Biochemist: The target is an HPr family phosphocarrier protein from Enterocloster, and the binder is a nanobody, numbered here straight along its chain.
Target sequence: MLMRQVDLKAMAVRPISISYLIQTANQFDCDIYMMSSRESANVKNYDEMKKVSMNMSPLVFYFKGSDEEEAGERIQRIFTLS
Starting binder sequence: QVQLQESGGGLVQPGGSLRLSCAASGLTFRSNVMGWFRQAPGKEREFVAMILRVFGVTDYADSVKGRFTISRDNGKNTVYLQMDSLKPEDTAVYYCAAVTNPSGYYPTKERFDSWGQGTQVTVSS
How does the starting design sit?

Structural biologist: All three CDRs touch the target. In CDR1, F29 lies against the target's S37, N32 against M35 and V33 against Y62. In CDR2, F55 is the busiest residue, nestled among the target's Y33, M35, S40 and A41. L52 meets M1 and Y62, M50 meets M1, V54 meets M35, V57 meets Y33, and the backbone of T58 hydrogen-bonds to K64. In CDR3, V99, P102 and R111 rest on M3, P102 also reaches V60, and Y105 lies on R4. The complexes are modelled and the binding effects are judged from those models, so nothing here is measured.

Biochemist: The first mutant combines N32Q in CDR1 with F55P in CDR2. How does it fare?

Structural biologist: Predicted affinity falls, so the starting design remains the current lead. The mutant's placement is too uncertain to read new contacts. F55 had filled a patch formed by the target's Y33, M35, S40 and A41, and proline probably offers too little surface to replace the aromatic ring. N32Q may contribute too.

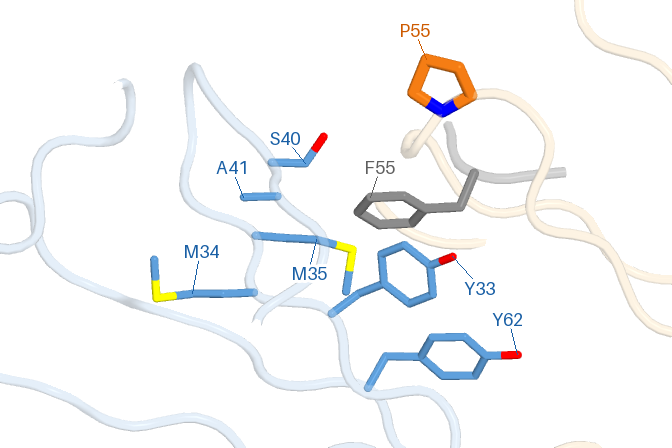
Close-up of F55P, with the old side chain in gray, the new one in orange and target residues including Y33, M35, S40 and A41 in blue. Throughout, dashed lines are the polar contacts of just the one model drawn; some don't hold up in repeat predictions, and the text doesn't count them.

Biochemist: Next come V57P in CDR2 and Y105W in CDR3.

Structural biologist: This pair is strongly disfavored by the calculation, and the lead stays put. V57 had rested on the target's Y33 and Y105 on its R4, but the mutant gives no dependable pose to compare. Proline is smaller and stiffer than most residues, which may hurt at 57, though this mutant alone can't assign the blame.

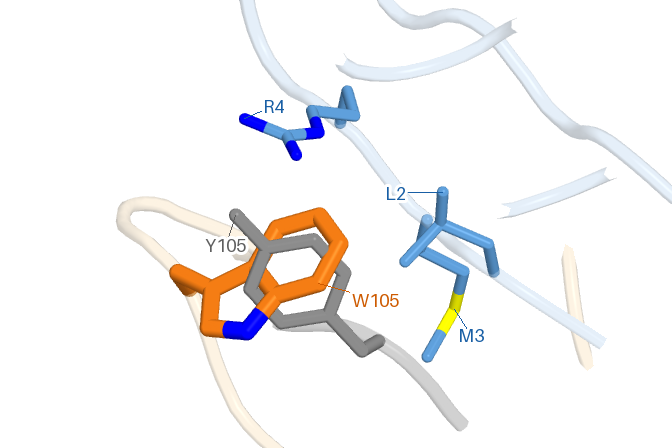
Close-up of Y105W, with the variant laid onto the earlier design's pose, beside target residues L2, M3 and R4.

Biochemist: What about N32F in CDR1 with T58N in CDR2?

Structural biologist: The pair is predicted to be harmful, and the current lead is unchanged. N32 had touched the target's M35, while T58 used its backbone to hydrogen-bond to K64. Neither contact can be traced with confidence in the mutant. Phenylalanine is much bulkier than asparagine, so crowding at 32 is a possible reason, but the effects aren't separated.

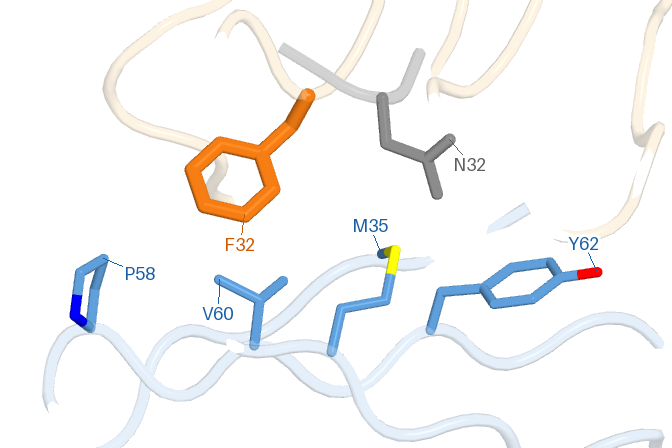
Close-up of N32F, with target residues M35, P58, V60 and Y62.

Biochemist: The following mutant has R30D in CDR1 and, again, Y105W in CDR3.

Structural biologist: Predicted to be harmless: affinity comes out about level, and the lead is kept as it was. Residue 30 has no steady target contact as either arginine or aspartate. W105 still lies on the target's R4, as Y105 did, presumably because one flat aromatic ring can stand in for another. That shifts suspicion for the earlier V57P/Y105W loss towards V57P.

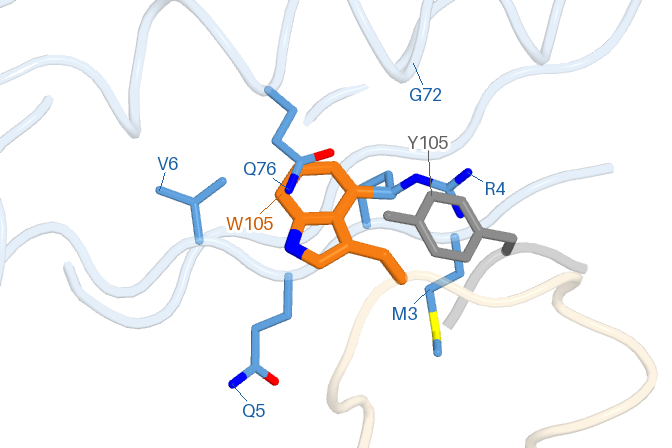
Close-up of Y105W, with the old binder laid onto the new pose, near target residues M3, R4 and Q5.

Biochemist: Now D59K in CDR2 with Y105F in CDR3.

Structural biologist: Predicted affinity falls sharply, and the lead stands. D59 had only grazed the target's M1 and K64, and Y105 had covered R4; the mutant's own contacts can't be trusted. Lysine at 59 puts a positive charge near the target's positive K64, so repulsion is a reasonable suspicion. Y105F removes a hydroxyl, but so does the tolerated Y105W.

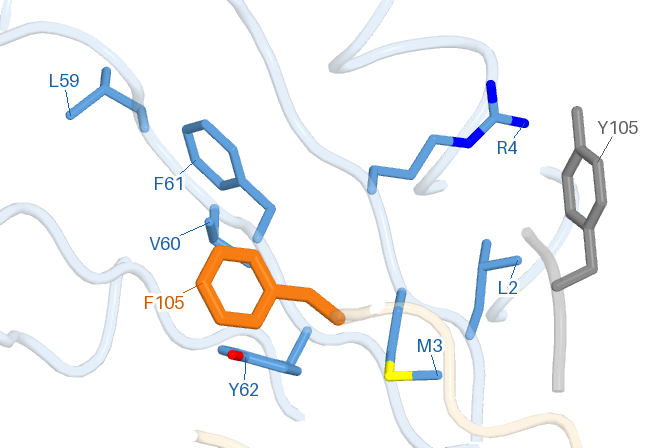
Close-up of Y105F, with the variant laid onto the earlier design's pose, near target residues L2, M3 and R4.

Biochemist: And L52N with F55L, both in CDR2?

Structural biologist: Strongly disfavored by the calculation, so nothing is carried forward. L52 had sat on the target's M1 and Y62, and F55 on Y33, M35, S40 and A41. No reliable arrangement replaces them. The likely problem is lost greasy surface, with a polar side chain at 52 and a smaller one at 55.

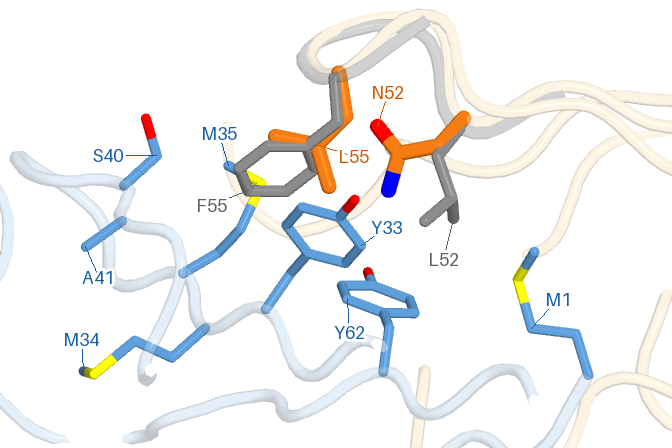
Close-up of L52N and F55L, with the variant laid onto the earlier design's pose, near target residues M1, Y33, M35 and Y62.

Biochemist: The next mutant changes CDR3 twice, S103N and P107D.

Structural biologist: Predicted affinity rises, and both changes join the current lead. S103 had just brushed the target's M3, whereas N103 hydrogen-bonds to Q5. Residue 107 stays at the fringe, near M1 before and near M1 and L2 after. Y105, itself unchanged, gains a side-chain hydrogen bond to the backbone of E69 and a contact with G72. The added polar contacts may explain the gain, but the two changes can't be ranked.

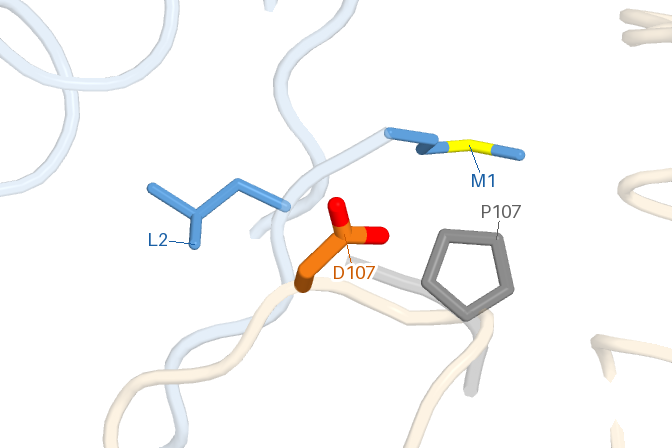
Close-up of P107D, with the old binder laid onto the new pose, beside target residues M1 and L2.

Biochemist: On that lead, try F55L in CDR2 with D107S in CDR3.

Structural biologist: The pair is predicted to be harmful, and the lead keeps F55 and D107. L55 still touches the target's Y33, M35 and S40, trading A41 for Y62. S107 hovers near L2, M3 and R4, and N32 even gains a hydrogen bond to Y62. Contacts alone don't explain the drop; leucine's smaller, non-aromatic side chain may simply fill the patch less well.

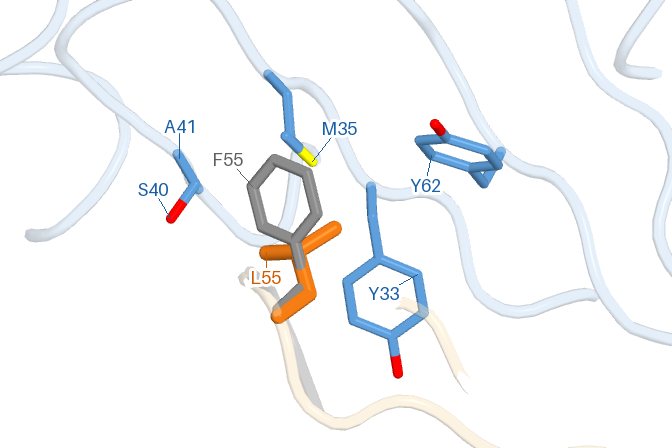
Close-up of F55L, with the old binder laid onto the new pose, near target residues Y33, M35, S40, A41 and Y62.

Biochemist: Then V99P and N103S, both in CDR3.

Structural biologist: Predicted affinity drops a long way, and the lead is retained. P99 loses V99's contact with the target's M3, and S103 merely skirts M3 and Q5 where N103 had hydrogen-bonded to Q5. The whole pose shifts: F29 leaves M35, S36 and S37, while L52 gains M35 and D59 bonds to the backbone of M1. Serine can reach less far than asparagine, but the shift makes it hard to blame one residue.

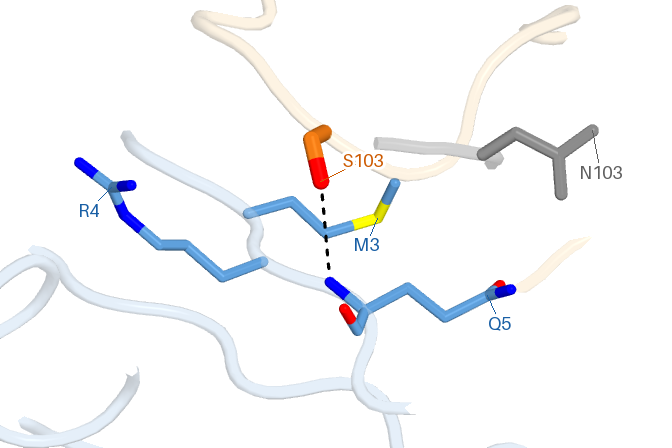
Close-up of N103S, with the old binder laid onto the new pose, near target residues M3, R4 and Q5.

Biochemist: What do F29L in CDR1 and D59R in CDR2 do?

Structural biologist: Together they are predicted to be very harmful, and the lead is untouched. In the lead, F29 covers the target's M35, S36, S37 and P58, and D59 lies against K64. The mutant settles into no trustworthy pose. Arginine, like lysine in the earlier mutant, sets positive charge against K64, which plausibly hurts; the smaller leucine at 29 may add to it.

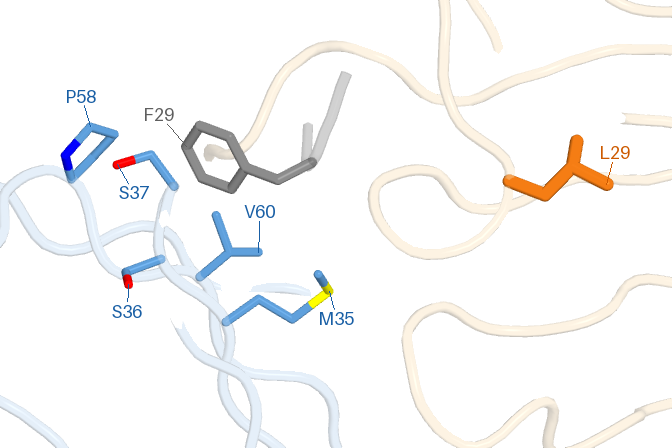
Close-up of F29L, with the variant laid onto the earlier design's pose, near target residues M35, S36, S37 and P58.

Biochemist: Next, L52F in CDR2 with D107L in CDR3.

Structural biologist: The calculation disfavors this heavily, so L52 and D107 stay. L52 touches the target's M1, Y33 and Y62, and D107 lies near M1 and L2, but the mutant's contacts are unclear. Phenylalanine keeps the greasy character of leucine, so its extra bulk is one possible culprit; the loss of charge at 107 is another.

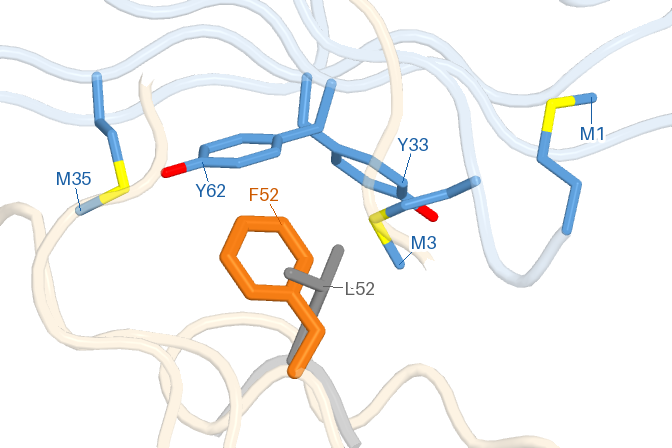
Close-up of L52F, with target residues M1, M3, Y33, M35 and Y62.

Biochemist: How about R30N in CDR1 and T108V in CDR3?

Structural biologist: Predicted affinity falls, and the lead doesn't change. R30 had rested on the target's P58, and N30 touches nothing steadily. V108 keeps the backbone-to-backbone hydrogen bond with M1 and gains contacts with L2 and Y62, but valine has no hydroxyl, so the side-chain hydrogen bond to M1's backbone is gone. F29 also leaves M35 and S36, and Y105 loses its bond to E69. New N32 contacts with Y62 apparently don't compensate.

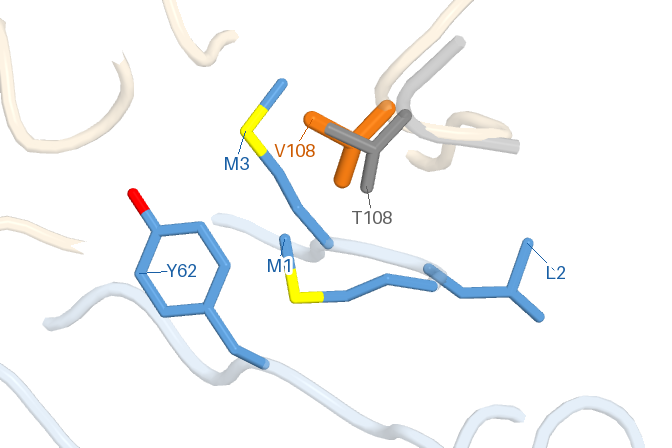
Close-up of T108V, with target residues M1, L2, M3 and Y62.

Biochemist: L52P in CDR2 with Y106L in CDR3?

Structural biologist: Another large predicted loss, leaving the lead as it was. L52 had its contacts with the target's M1, Y33 and Y62, and Y106 paired backbone to backbone with M3. Neither can be followed in the mutant. Proline's smaller side chain probably costs greasy contact at 52, while the share due to Y106L is unknown.

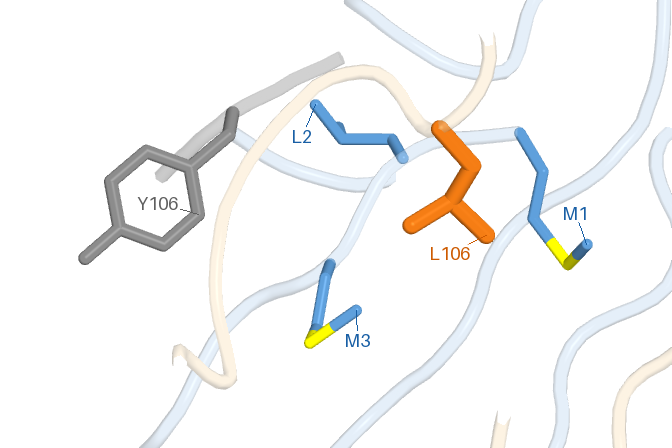
Close-up of Y106L, with the variant laid onto the earlier design's pose, near target residues M1, L2 and M3.

Biochemist: The next mutant pairs Y106T with R111N, both in CDR3.

Structural biologist: Favored by the calculation, and both changes enter the current lead. T106 bonds backbone to backbone with the target's M1 instead of M3, adds a side-chain hydrogen bond to M1's backbone, and touches M1 and M3. N111 comes near M3, where R111 had no steady contact. Y105 gives up R4, G72 and its bond to E69's backbone, yet the total improves. Threonine's small, hydroxyl-bearing side chain seems to suit this spot, though R111N may share the credit.

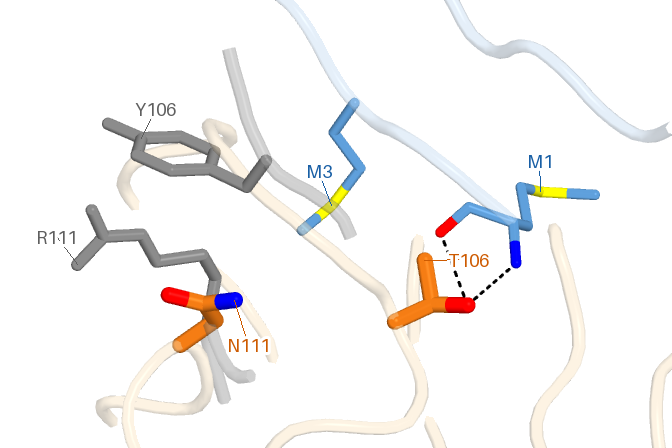
Close-up of Y106T and R111N, with the old binder laid onto the new pose, beside target residues M1 and M3.

Biochemist: On the updated lead, V33F in CDR1 and Y105R in CDR3.

Structural biologist: Predicted affinity falls steeply, so V33 and Y105 remain. R105 forms salt bridges with the target's E68 and E69, replacing Y105's contact with L2 and hydrogen bond to E69. F33 keeps M3 and Y62 and adds M1, but L52 loses M1. These contacts look good on paper and don't explain the size of the loss; crowding by the larger F33 is only a guess.

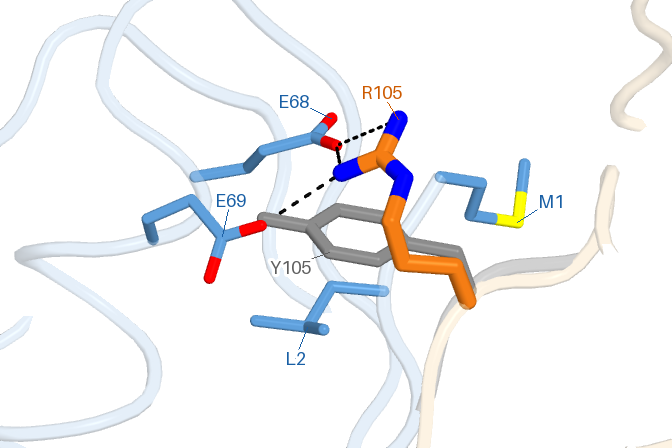
Close-up of Y105R, with target residues M1, L2, E68 and E69.

Biochemist: F55M in CDR2 with G104A in CDR3?

Structural biologist: Strongly disfavored, and the lead holds. M55 reaches the target's Y33, M35, S40 and Y62 but misses A41, which F55 had touched. A104 contacts R4 and Q5 but loses G104's backbone-to-backbone hydrogen bond with M3. N32 also drops Y62, and P102 drops V60. The missing backbone bond is a plausible cost, as is the missing aromatic ring.

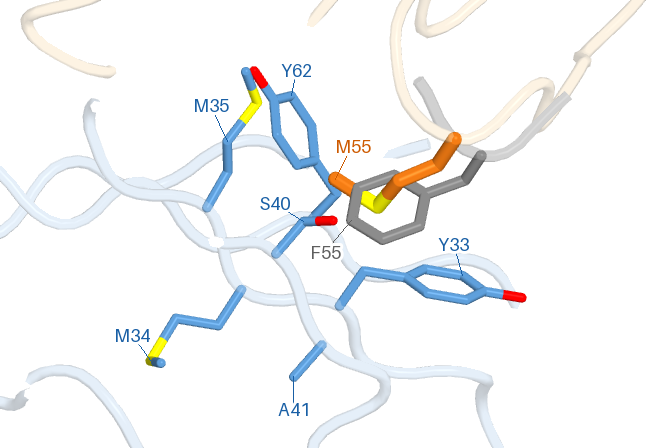
Close-up of F55M, with target residues Y33, M35, S40, A41 and Y62.

Biochemist: Now R30P in CDR1 with F112Y in CDR3.

Structural biologist: The pair is predicted to be helpful, and both changes are carried forward. R30 had hydrogen-bonded to the target's Q5; P30 gives that up and sits loosely near Q5, M35, V60 and Y62. Residue 112 has no steady target contact before or after. Meanwhile F29 gains V60, and N32 gains a hydrogen bond to Y62. Swapping a charged side chain for a compact, less polar one may suit these mostly greasy neighbors.

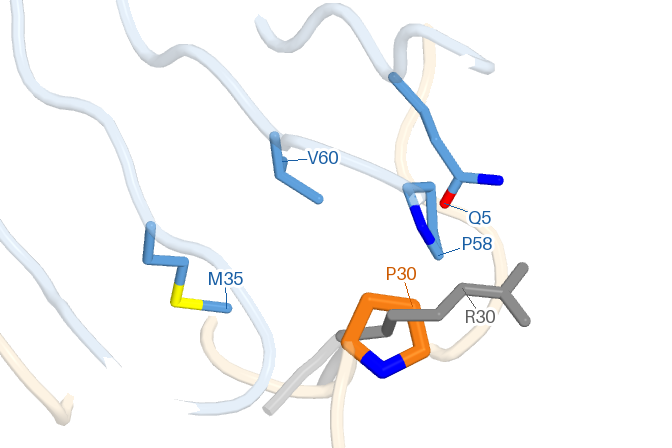
Close-up of R30P, with target residues Q5, M35, P58 and V60.

Biochemist: Which design comes out best overall?

Structural biologist: This one, with R30P, S103N, Y106T, P107D, R111N and F112Y. Its predicted affinity is far better than the starting design's, and its modelled interface is confident.
Best design sequence: QVQLQESGGGLVQPGGSLRLSCAASGLTFPSNVMGWFRQAPGKEREFVAMILRVFGVTDYADSVKGRFTISRDNGKNTVYLQMDSLKPEDTAVYYCAAVTNPNGYTDTKENYDSWGQGTQVTVSS

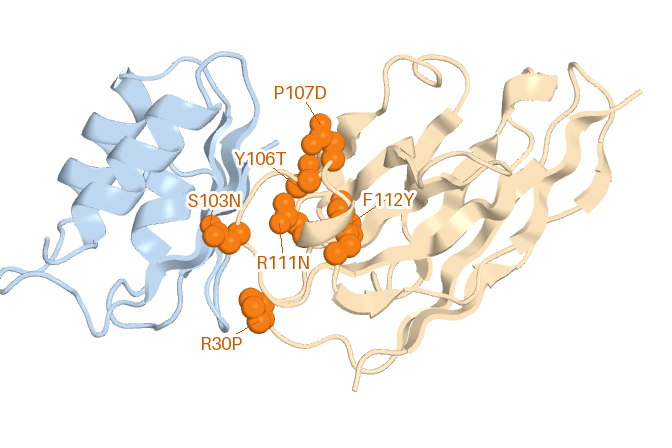
The whole complex, with the target in pale blue, the binder in pale orange and the side chains that differ from the start as orange spheres.

Biochemist: So what does this target want from a binder?

Structural biologist: Mostly well-fitted greasy contact, framed by hydrogen bonds. The predictions favor phenylalanine at 55, against the target's Y33, S40, A41 and Y62: proline, leucine and methionine all appear in losing pairs. They favor leucine at 52, against M1 and Y62, since asparagine, phenylalanine and proline all coincide with large losses. F29, N32, V33 and V99 also look worth keeping, on thinner evidence.

In CDR3, the predictions favor threonine at 106, bonding to M1, and glycine at 104, whose backbone pairs with M3. N103 and D107 arrived together in a gain, and changes to either appear only in losing pairs. Tyrosine at 105 is a sound choice near L2, E68 and E69; tryptophan was tolerated early on, but arginine's salt bridges didn't rescue its pair.

As for what to avoid, positive charge at 59, near K64, accompanies two large losses. Proline looks risky at 52, 55, 57 and 99, yet it belongs to a helpful pair at 30, where arginine seems dispensable. Every mutant carries two changes, so these are leanings rather than proofs, and whether any of these designs really binds is unknown.